Tuning a minibinder against a Priestia immunity protein

We start with a helical minibinder of 85 residues, set against a contact-dependent growth inhibition system immunity protein from Priestia. Every structure and every change in binding here comes from computation rather than measurement.

Target: MLEGKFERLRNFLLAYFNQDMESPEGALQEYIEENSEGAISTTLAQINTFLHEDLTEQVKEQFIEDNCDLYFPALELTPVEWLKQVQAELKSTLG

Starting binder: DEVTDEEFEALYAAAVEFFASFDGLSPEEVLDLDREGFRRYSDGLDSDEQVIFRWMRRLRAGKLSPRQKKKARAFVERYLAKRAA

Predicted complex (target, then binder):
Amino acid sequence: MLEGKFERLRNFLLAYFNQDMESPEGALQEYIEENSEGAISTTLAQINTFLHEDLTEQVKEQFIEDNCDLYFPALELTPVEWLKQVQAELKSTLG
Amino acid sequence: DEVTDEEFEALYAAAVEFFASFDGLSPEEVLDLDREGFRRYSDGLDSDEQVIFRWMRRLRAGKLSPRQKKKARAFVERYLAKRAA
């Protein structure tokens, strides 16, 4: 259910934020450069829905950690805090 | 463990089968698109197809680790099984 509802978010994380990324910032810029504004808008909408979902913080953080290879302690962010920064960056890009 | 040549070819074959459903371009032509061409082409792809397409571009560029090749193959296989149903 969670995976089906947030399939686009899962795929976004799997495709760009895996161990082969050069950096989290670089991976996000690759996503922005490789995808249309419509695709980005659709992903952003799902991120917004995910962050507002009536789920515990632990469940949200597990979903993010299960689908990406970021090491959040090194970023000094929780998975949810990081995703909020991603949300803000994508929103800024769409302008 | 390392991704073998057999596993690489299986991922490529699955991607070729996937891309054969697209009008107008060969799989090789799709993988050669620059970023602007990729955007235009990928707008017609669903979310799973966009993942496959990105991973094939990275595979061709030599930028998929063995672990990611294995994940990509499994993803493509699940996608193709879903379409065959």

The binder's helix 3 lays Arg35, Arg39 and Asp43 along the target's Glu33 to Ser36 stretch. On helix 4, Ser47, Asp48 and Val51 gather around target Asn11, while Arg54, Arg57 and Arg58 face an acidic patch formed by target Glu30 and Glu34. Ser65, in a loop, joins Arg67 and Gln68 of helix 5 at the target's Asn18 to Asp20 loop, and Phe75 also reaches target Asn11. Each step mutates the template, our best binder so far, and is judged against it.

Q: In which direction do Arg67 to Tyr and Gln68 to Tyr push predicted binding?

A: Downward. Arg67 hydrogen bonds to target Gln19 and pairs with Asp69, whereas Tyr67 only grazes Gln19. Tyr68 gains a hydrogen bond to target Asp69, apparently too little compensation.

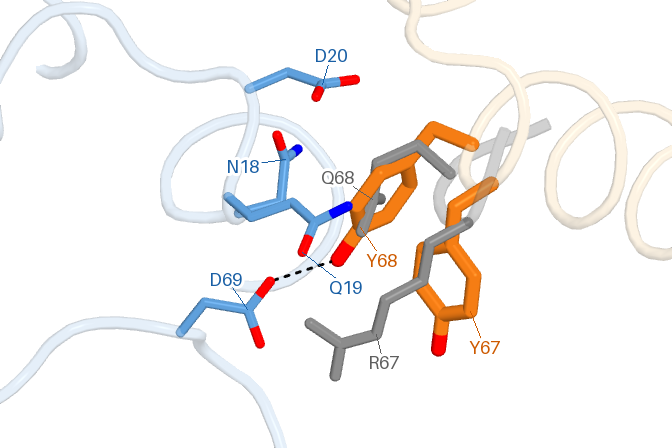
Arg67 to Tyr and Gln68 to Tyr, with old side chains gray, new ones orange, and target Asn18, Gln19, Asp20 and Asp69 blue. Throughout, dashed lines are the polar contacts of just the one model drawn; the description keeps to bonds found in a majority of the models.

Q: Good or bad for binding: Arg39 to Lys with Ser47 to Val?

A: Bad, by prediction. Lys39 preserves the arginine's contacts, including a hydrogen bond to the backbone of target Glu33. Suspicion falls on Val47, which lacks the hydroxyl that bonds to target Asn11 and rests against Arg8 instead.

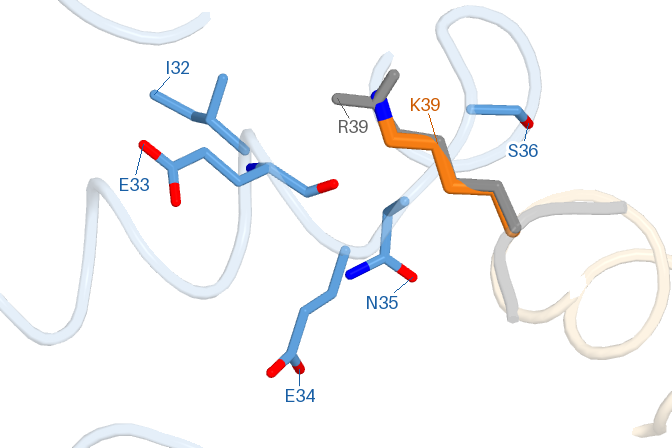
Arg39 to Lys beside target Glu33, Glu34 and Asn35.

Q: Do Arg54 to Ala and Lys71 to His disrupt association with the target?

A: Yes, predicted association is severely disrupted, and the variant cannot be placed reliably. Lys71 only brushes target Asp69, but Arg54 forms salt bridges with target Glu30 and Glu34 and bonds to Ala15's backbone. Removing that arginine is the likelier cause.

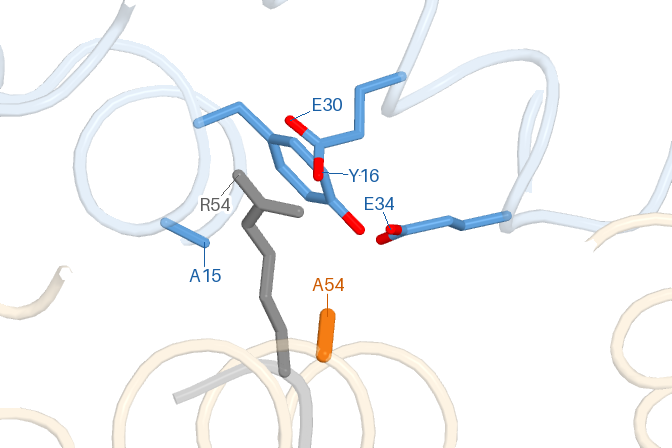
Arg54 to Ala among target Ala15, Tyr16, Glu30 and Glu34.

Q: Should a variant with Asp43 to Leu and Gln68 to Arg bind worse than the template?

A: Yes, it is expected to bind far worse. Leucine cannot reproduce Asp43's hydrogen bond to target Ser36, and arginine adds length and charge beside target Asn18 and Asp20. Without a trustworthy model of the complex, we cannot divide the blame.

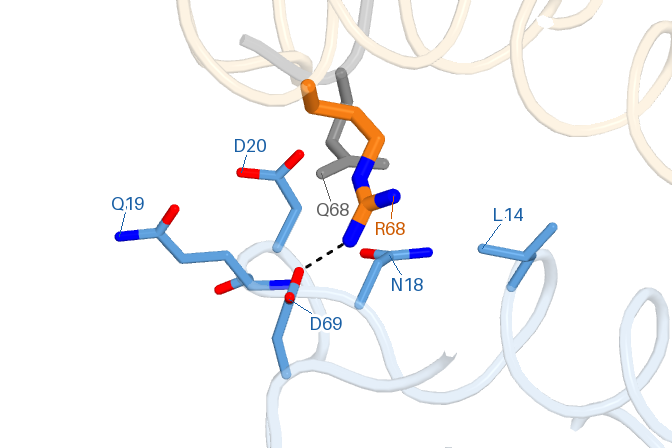
Gln68 to Arg near target Asn18, Gln19, Asp20 and Asp69.

Q: Do Asp48 to Asn and Phe75 to Gly make a better or a worse binder?

A: A far worse one in the prediction, with no dependable placement. Asn48 removes a like charge near target Glu7, which sounds helpful. But glycine removes the ring touching target Asn11 and may loosen helix 5. Either mutation could contribute.

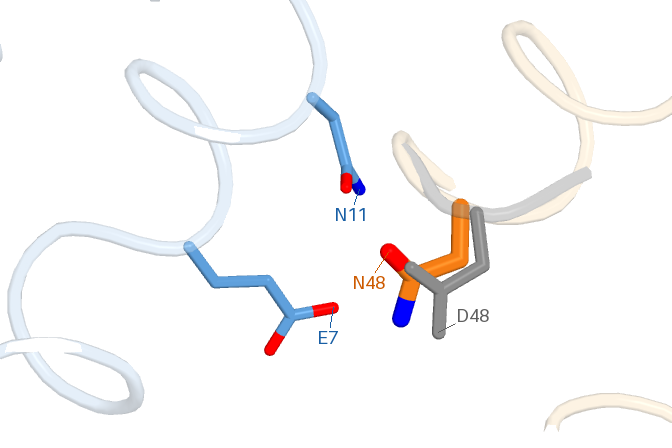
Asp48 to Asn, overlaid on the template's pose, near target Glu7 and Asn11.

Q: Which way do Arg39 to Val and Arg54 to Tyr move computed binding?

A: Downward. Val39 loses the bond to target Glu33's backbone. Tyr54 still lies against target Ala15 and Tyr16 but forfeits the backbone bond and salt bridges. Bulk seems a poor substitute for these polar contacts.

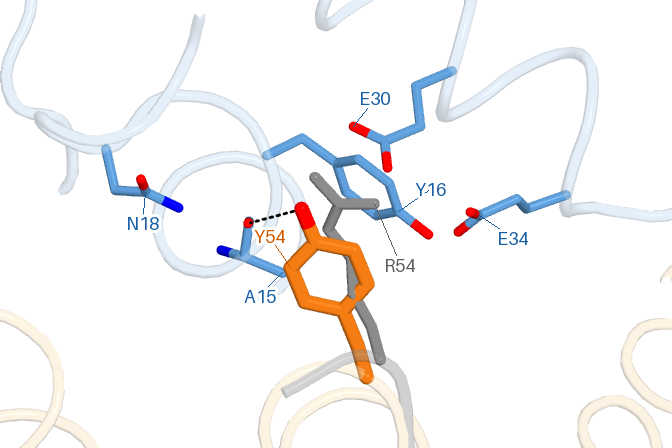
Arg54 to Tyr with target Ala15, Tyr16, Glu30 and Glu34.

Q: Are Val30 to Met and Ala74 to Arg good or bad for binding?

A: Good, by prediction, and this becomes the template. Neither position, on helices 2 and 5, steadily touches the target before or after, so the effect is presumably indirect. Elsewhere, Asp48 gains a salt bridge to target Arg10 and Phe75 reaches target Leu14, while Arg58 loses its bond to target Asp20's backbone.

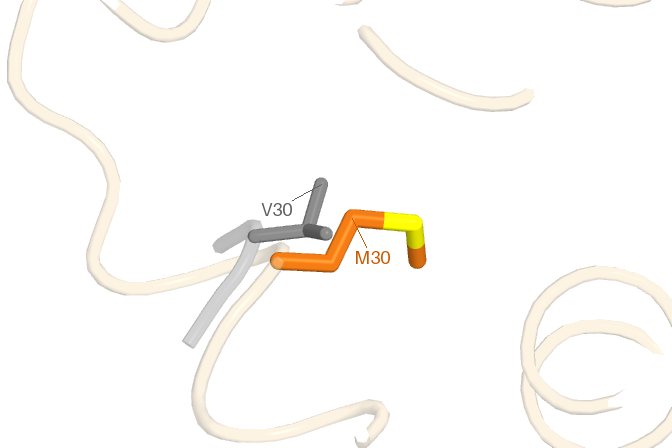
Val30 to Met, with no target residue close enough to draw.

Q: Is association disrupted by Asp43 to Asn and Ser65 to Ala?

A: Yes, modelled association suffers greatly. Asn43 keeps the bond to target Ser36. Ala65 retains its backbone bond to target Asp20 but loses the side-chain bonds to Gln19 and Asp20, which points to the serine hydroxyl as the costly loss.

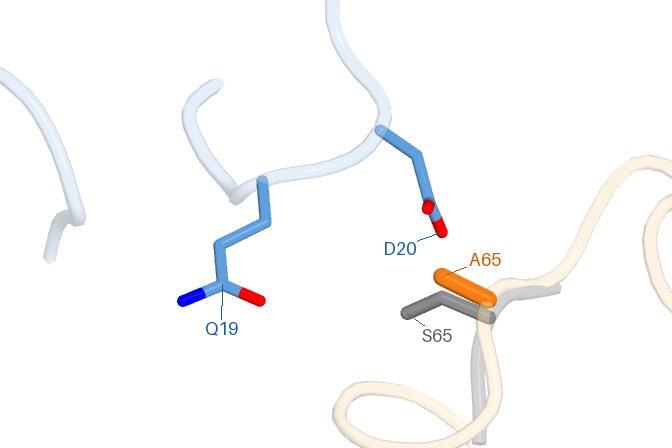
Ser65 to Ala beside target Gln19 and Asp20.

Q: As we decide what to keep, should we expect worse binding from Phe38 to Tyr with Arg39 to Trp?

A: Yes, it is predicted to be worse. Tyr38 loses touch with target Glu34, and Trp39 keeps only Glu34 of the arginine's partners. The binder's Arg40 takes over the backbone bond to target Glu33, but Arg35 loses its salt bridge there. Helix 3 may accommodate these larger side chains poorly.

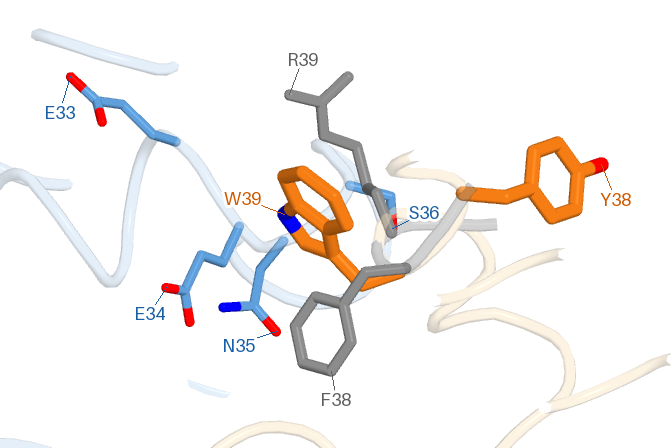
Phe38 to Tyr and Arg39 to Trp along target Glu33 to Ser36.

Q: Would you call the binder better or worse after Arg39 to Glu and Arg54 to Leu?

A: Far worse, as computed, and no convincing complex emerges. Glu39 brings negative charge toward target Glu33 and Glu34, while Leu54 cannot pair with target Glu30 or Glu34. Together they probably spoil the charge match.

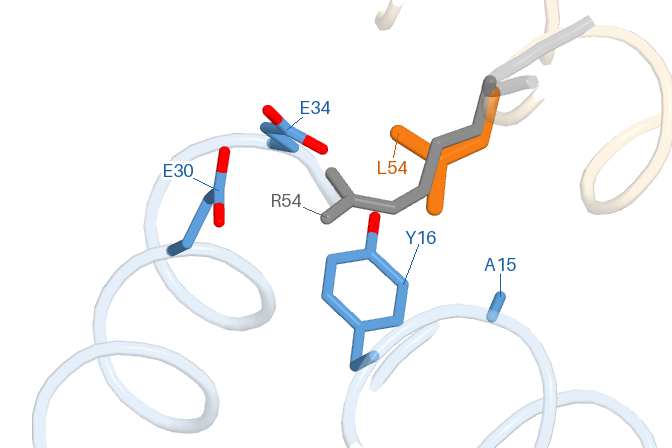
Arg54 to Leu, overlaid on the template's pose, near target Tyr16, Glu30 and Glu34.

Q: Where do Lys71 to Tyr and Phe75 to Leu send predicted binding?

A: Steeply downward, leaving the binder's position uncertain. In this template, Lys71 forms a salt bridge with target Asp69, and Phe75 covers target Asn11 and Leu14. Losing the charge, the ring or both could explain it.

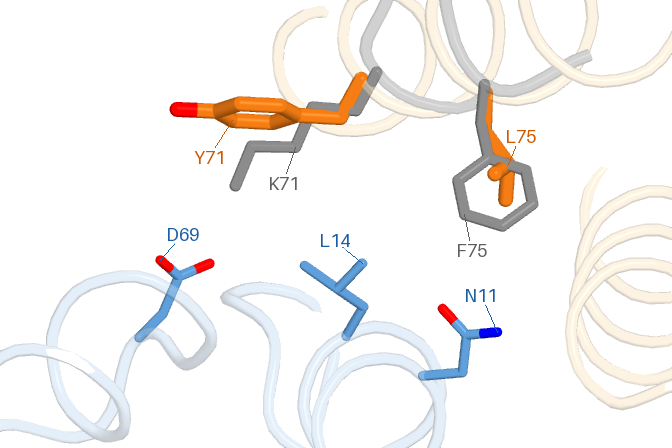
Lys71 to Tyr and Phe75 to Leu, overlaid on the template's pose, with target Asn11, Leu14 and Asp69.

Q: Good or bad: Arg35 to Leu with Gln68 to Val?

A: Good for predicted binding, so both enter the template. Leu35 trades a salt bridge with target Glu33 for packing against Glu34, and Val68 keeps the contacts with target Asn18 and Asp20. Arg54 gains a hydrogen bond to target Tyr16. Perhaps these smaller nonpolar side chains cost less to bury, though neither is tested alone.

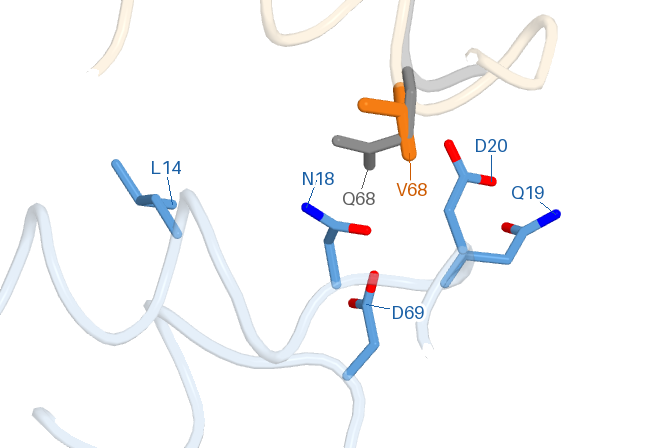
Gln68 to Val near target Asn18, Gln19 and Asp20.

Q: Do Phe38 to Ile and Val51 to Gly disrupt association?

A: Yes, severely, in the prediction. Ile38 still meets target Glu34, but Gly51 gives up valine's fit against target Asn11 and Ala15. The links from Asp48 to target Arg10 and from Arg54 to Tyr16's hydroxyl region also suffer, despite new contacts elsewhere. Glycine plausibly leaves a hollow and unsettles helix 4.

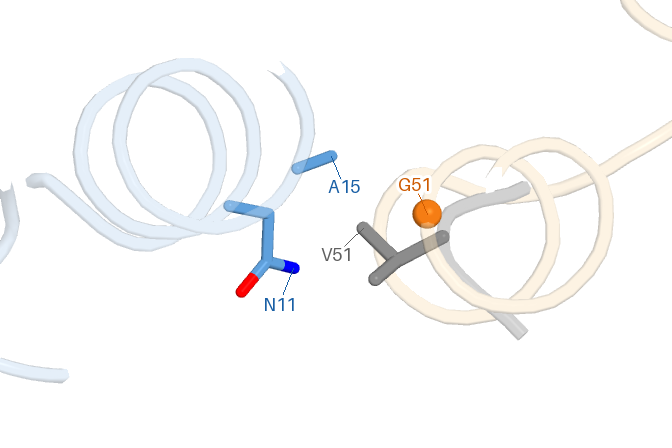
Val51 to Gly opposite target Asn11 and Ala15.

Q: Should Arg39 to Lys with Phe75 to Tyr bind worse than the template?

A: No, it is expected to bind about the same, and the template stays. Lys39 again preserves the arginine's contacts. Tyr75 still touches target Leu14 and now hydrogen bonds to Asn11, while Phe38 slips off target Glu34. This supports our earlier suspicion of Val47.

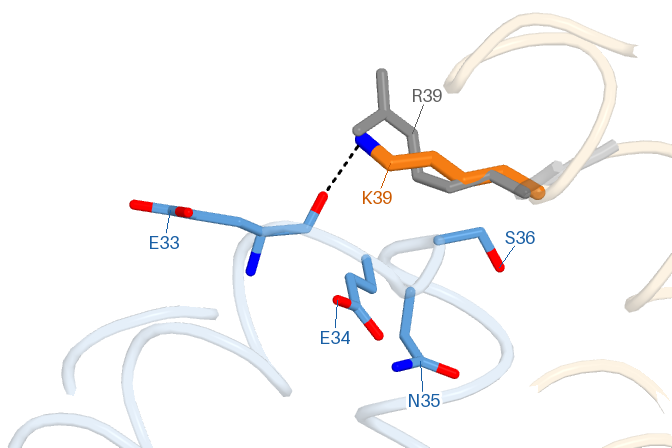
Arg39 to Lys along target Glu33 to Ser36.

Q: Could you assess whether Ala20 to Ser and Arg78 to Glu give a better or a worse binder?

A: A better one, by prediction, and it becomes the template. Neither position 20, in a loop, nor position 78, on helix 5, has a lasting target contact before or after. The contacts do not explain this gain.

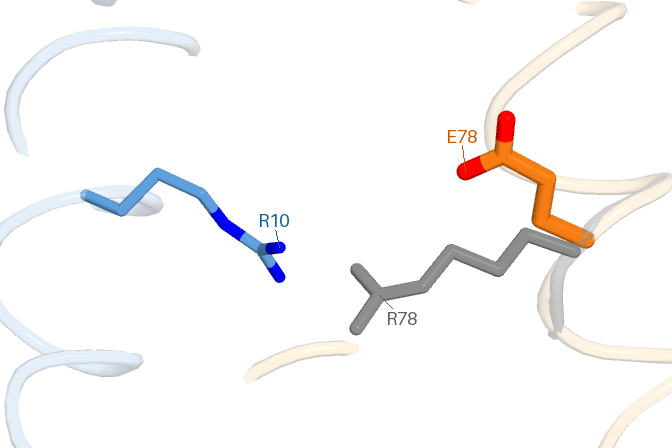
Arg78 to Glu with target Arg10.

Q: In which direction do Ser42 to Lys and Phe75 to Glu push modelled binding?

A: Sharply downward. Unlike the serine, Lys42 reaches the target, bonding to Tyr16, Asn35 and Glu34's backbone. Glu75 leaves target Asn11 and pairs with Arg10, which loses its bridge to the binder's Asp48. The glutamate may sacrifice a useful ring merely to relocate a salt bridge.

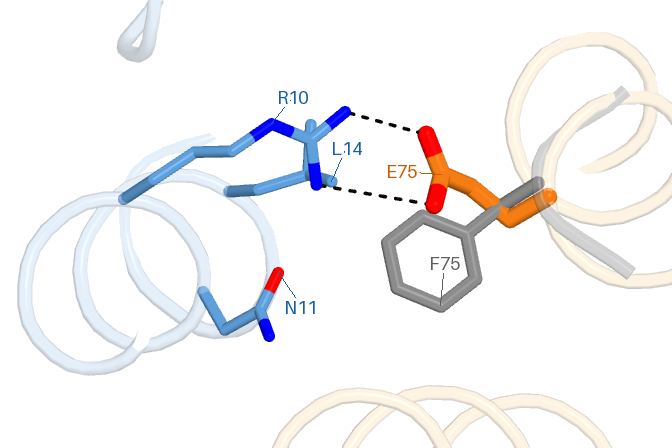
Phe75 to Glu near target Arg10, Asn11 and Leu14.

Q: Is Ser42 to Lys with Lys71 to Leu good or bad for binding?

A: Neither, as predicted, so the template stands. Lys42 adds bonds to target Asn35 and Glu34's backbone, while Leu71 exchanges the bridge to target Asp69 for contact with Leu14. The effects could cancel, but Glu75 now looks more responsible for the previous drop.

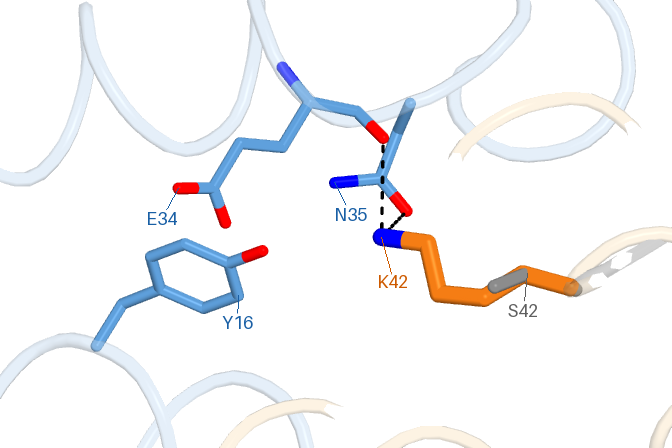
Ser42 to Lys beside target Tyr16, Glu34 and Asn35.

Q: Do Arg40 to Glu and Phe75 to Glu disturb association?

A: Yes, computed association weakens greatly. Position 40 makes no consistent target contact with either side chain, while Glu75 again leaves target Asn11 and takes Arg10 from the binder's Asp48. The repetition implicates Glu75, although extra negative charge on helix 3 might contribute.

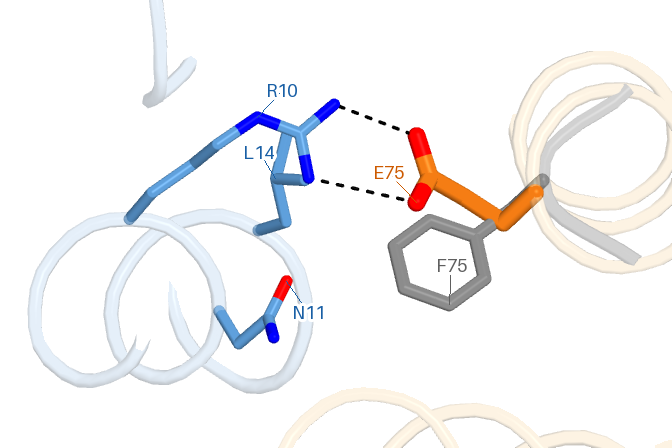
Phe75 to Glu facing target Arg10, Asn11 and Leu14.

Q: Would Trp55 to Phe with Arg60 to Ala bind worse than the template?

A: Yes, far worse, by prediction. Trp55 only skims target Leu14, Ala15 and Asn18, and Phe55 still skims Leu14 and Asn18. Position 60 has no regular target partner either way. The contacts explain little, though these helix 4 residues might support the binder's own fold.

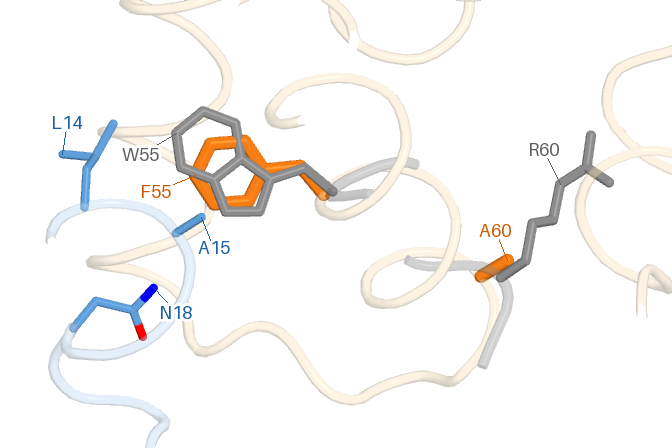
Trp55 to Phe and Arg60 to Ala, with target Leu14, Ala15 and Asn18.

The best design carries Val30 to Met, Ala74 to Arg, Arg35 to Leu, Gln68 to Val, Ala20 to Ser and Arg78 to Glu. It is predicted to bind far better than the start, with a confidently modelled interface.

Final binder: DEVTDEEFEALYAAAVEFFSSFDGLSPEEMLDLDLEGFRRYSDGLDSDEQVIFRWMRRLRAGKLSPRVKKKARRFVEEYLAKRAA

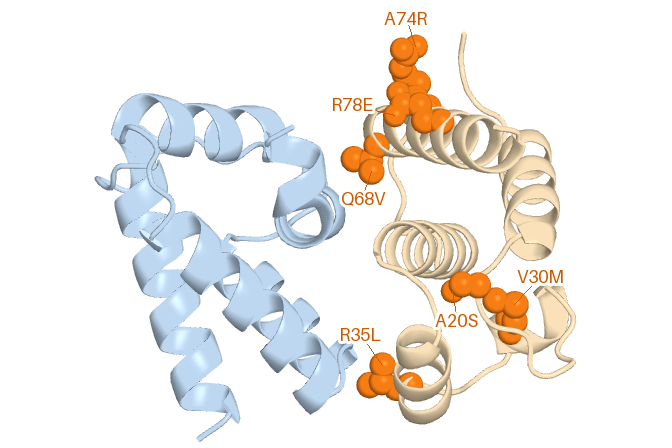
The final complex, with the target pale blue, the binder pale orange, and side chains that differ from the start as orange spheres.

So what does this target want? Because the mutations come in pairs, lessons about single positions are inferences. At the target's acidic Glu30, Glu33 and Glu34, the predictions favor arginine at binder position 54 and arginine or lysine at 39. Around target Asn11, Leu14 and Ala15, they favor a hydroxyl at 47, valine's bulk at 51 and an aromatic ring at 75, with Asp48 paired to target Arg10. They also favor keeping Ser65 against target Asp20, a hydrogen-bonding side chain at 43 for target Ser36, and the binder's Arg67, Trp55 and Arg60.

Nonpolar side chains suit binder positions 35 and 68, and positions outside the interface are worth exploring. The predictions discourage glycine at 51 or 75, glutamate at 39 or 75, and any trade of Arg54's charge for mere packing.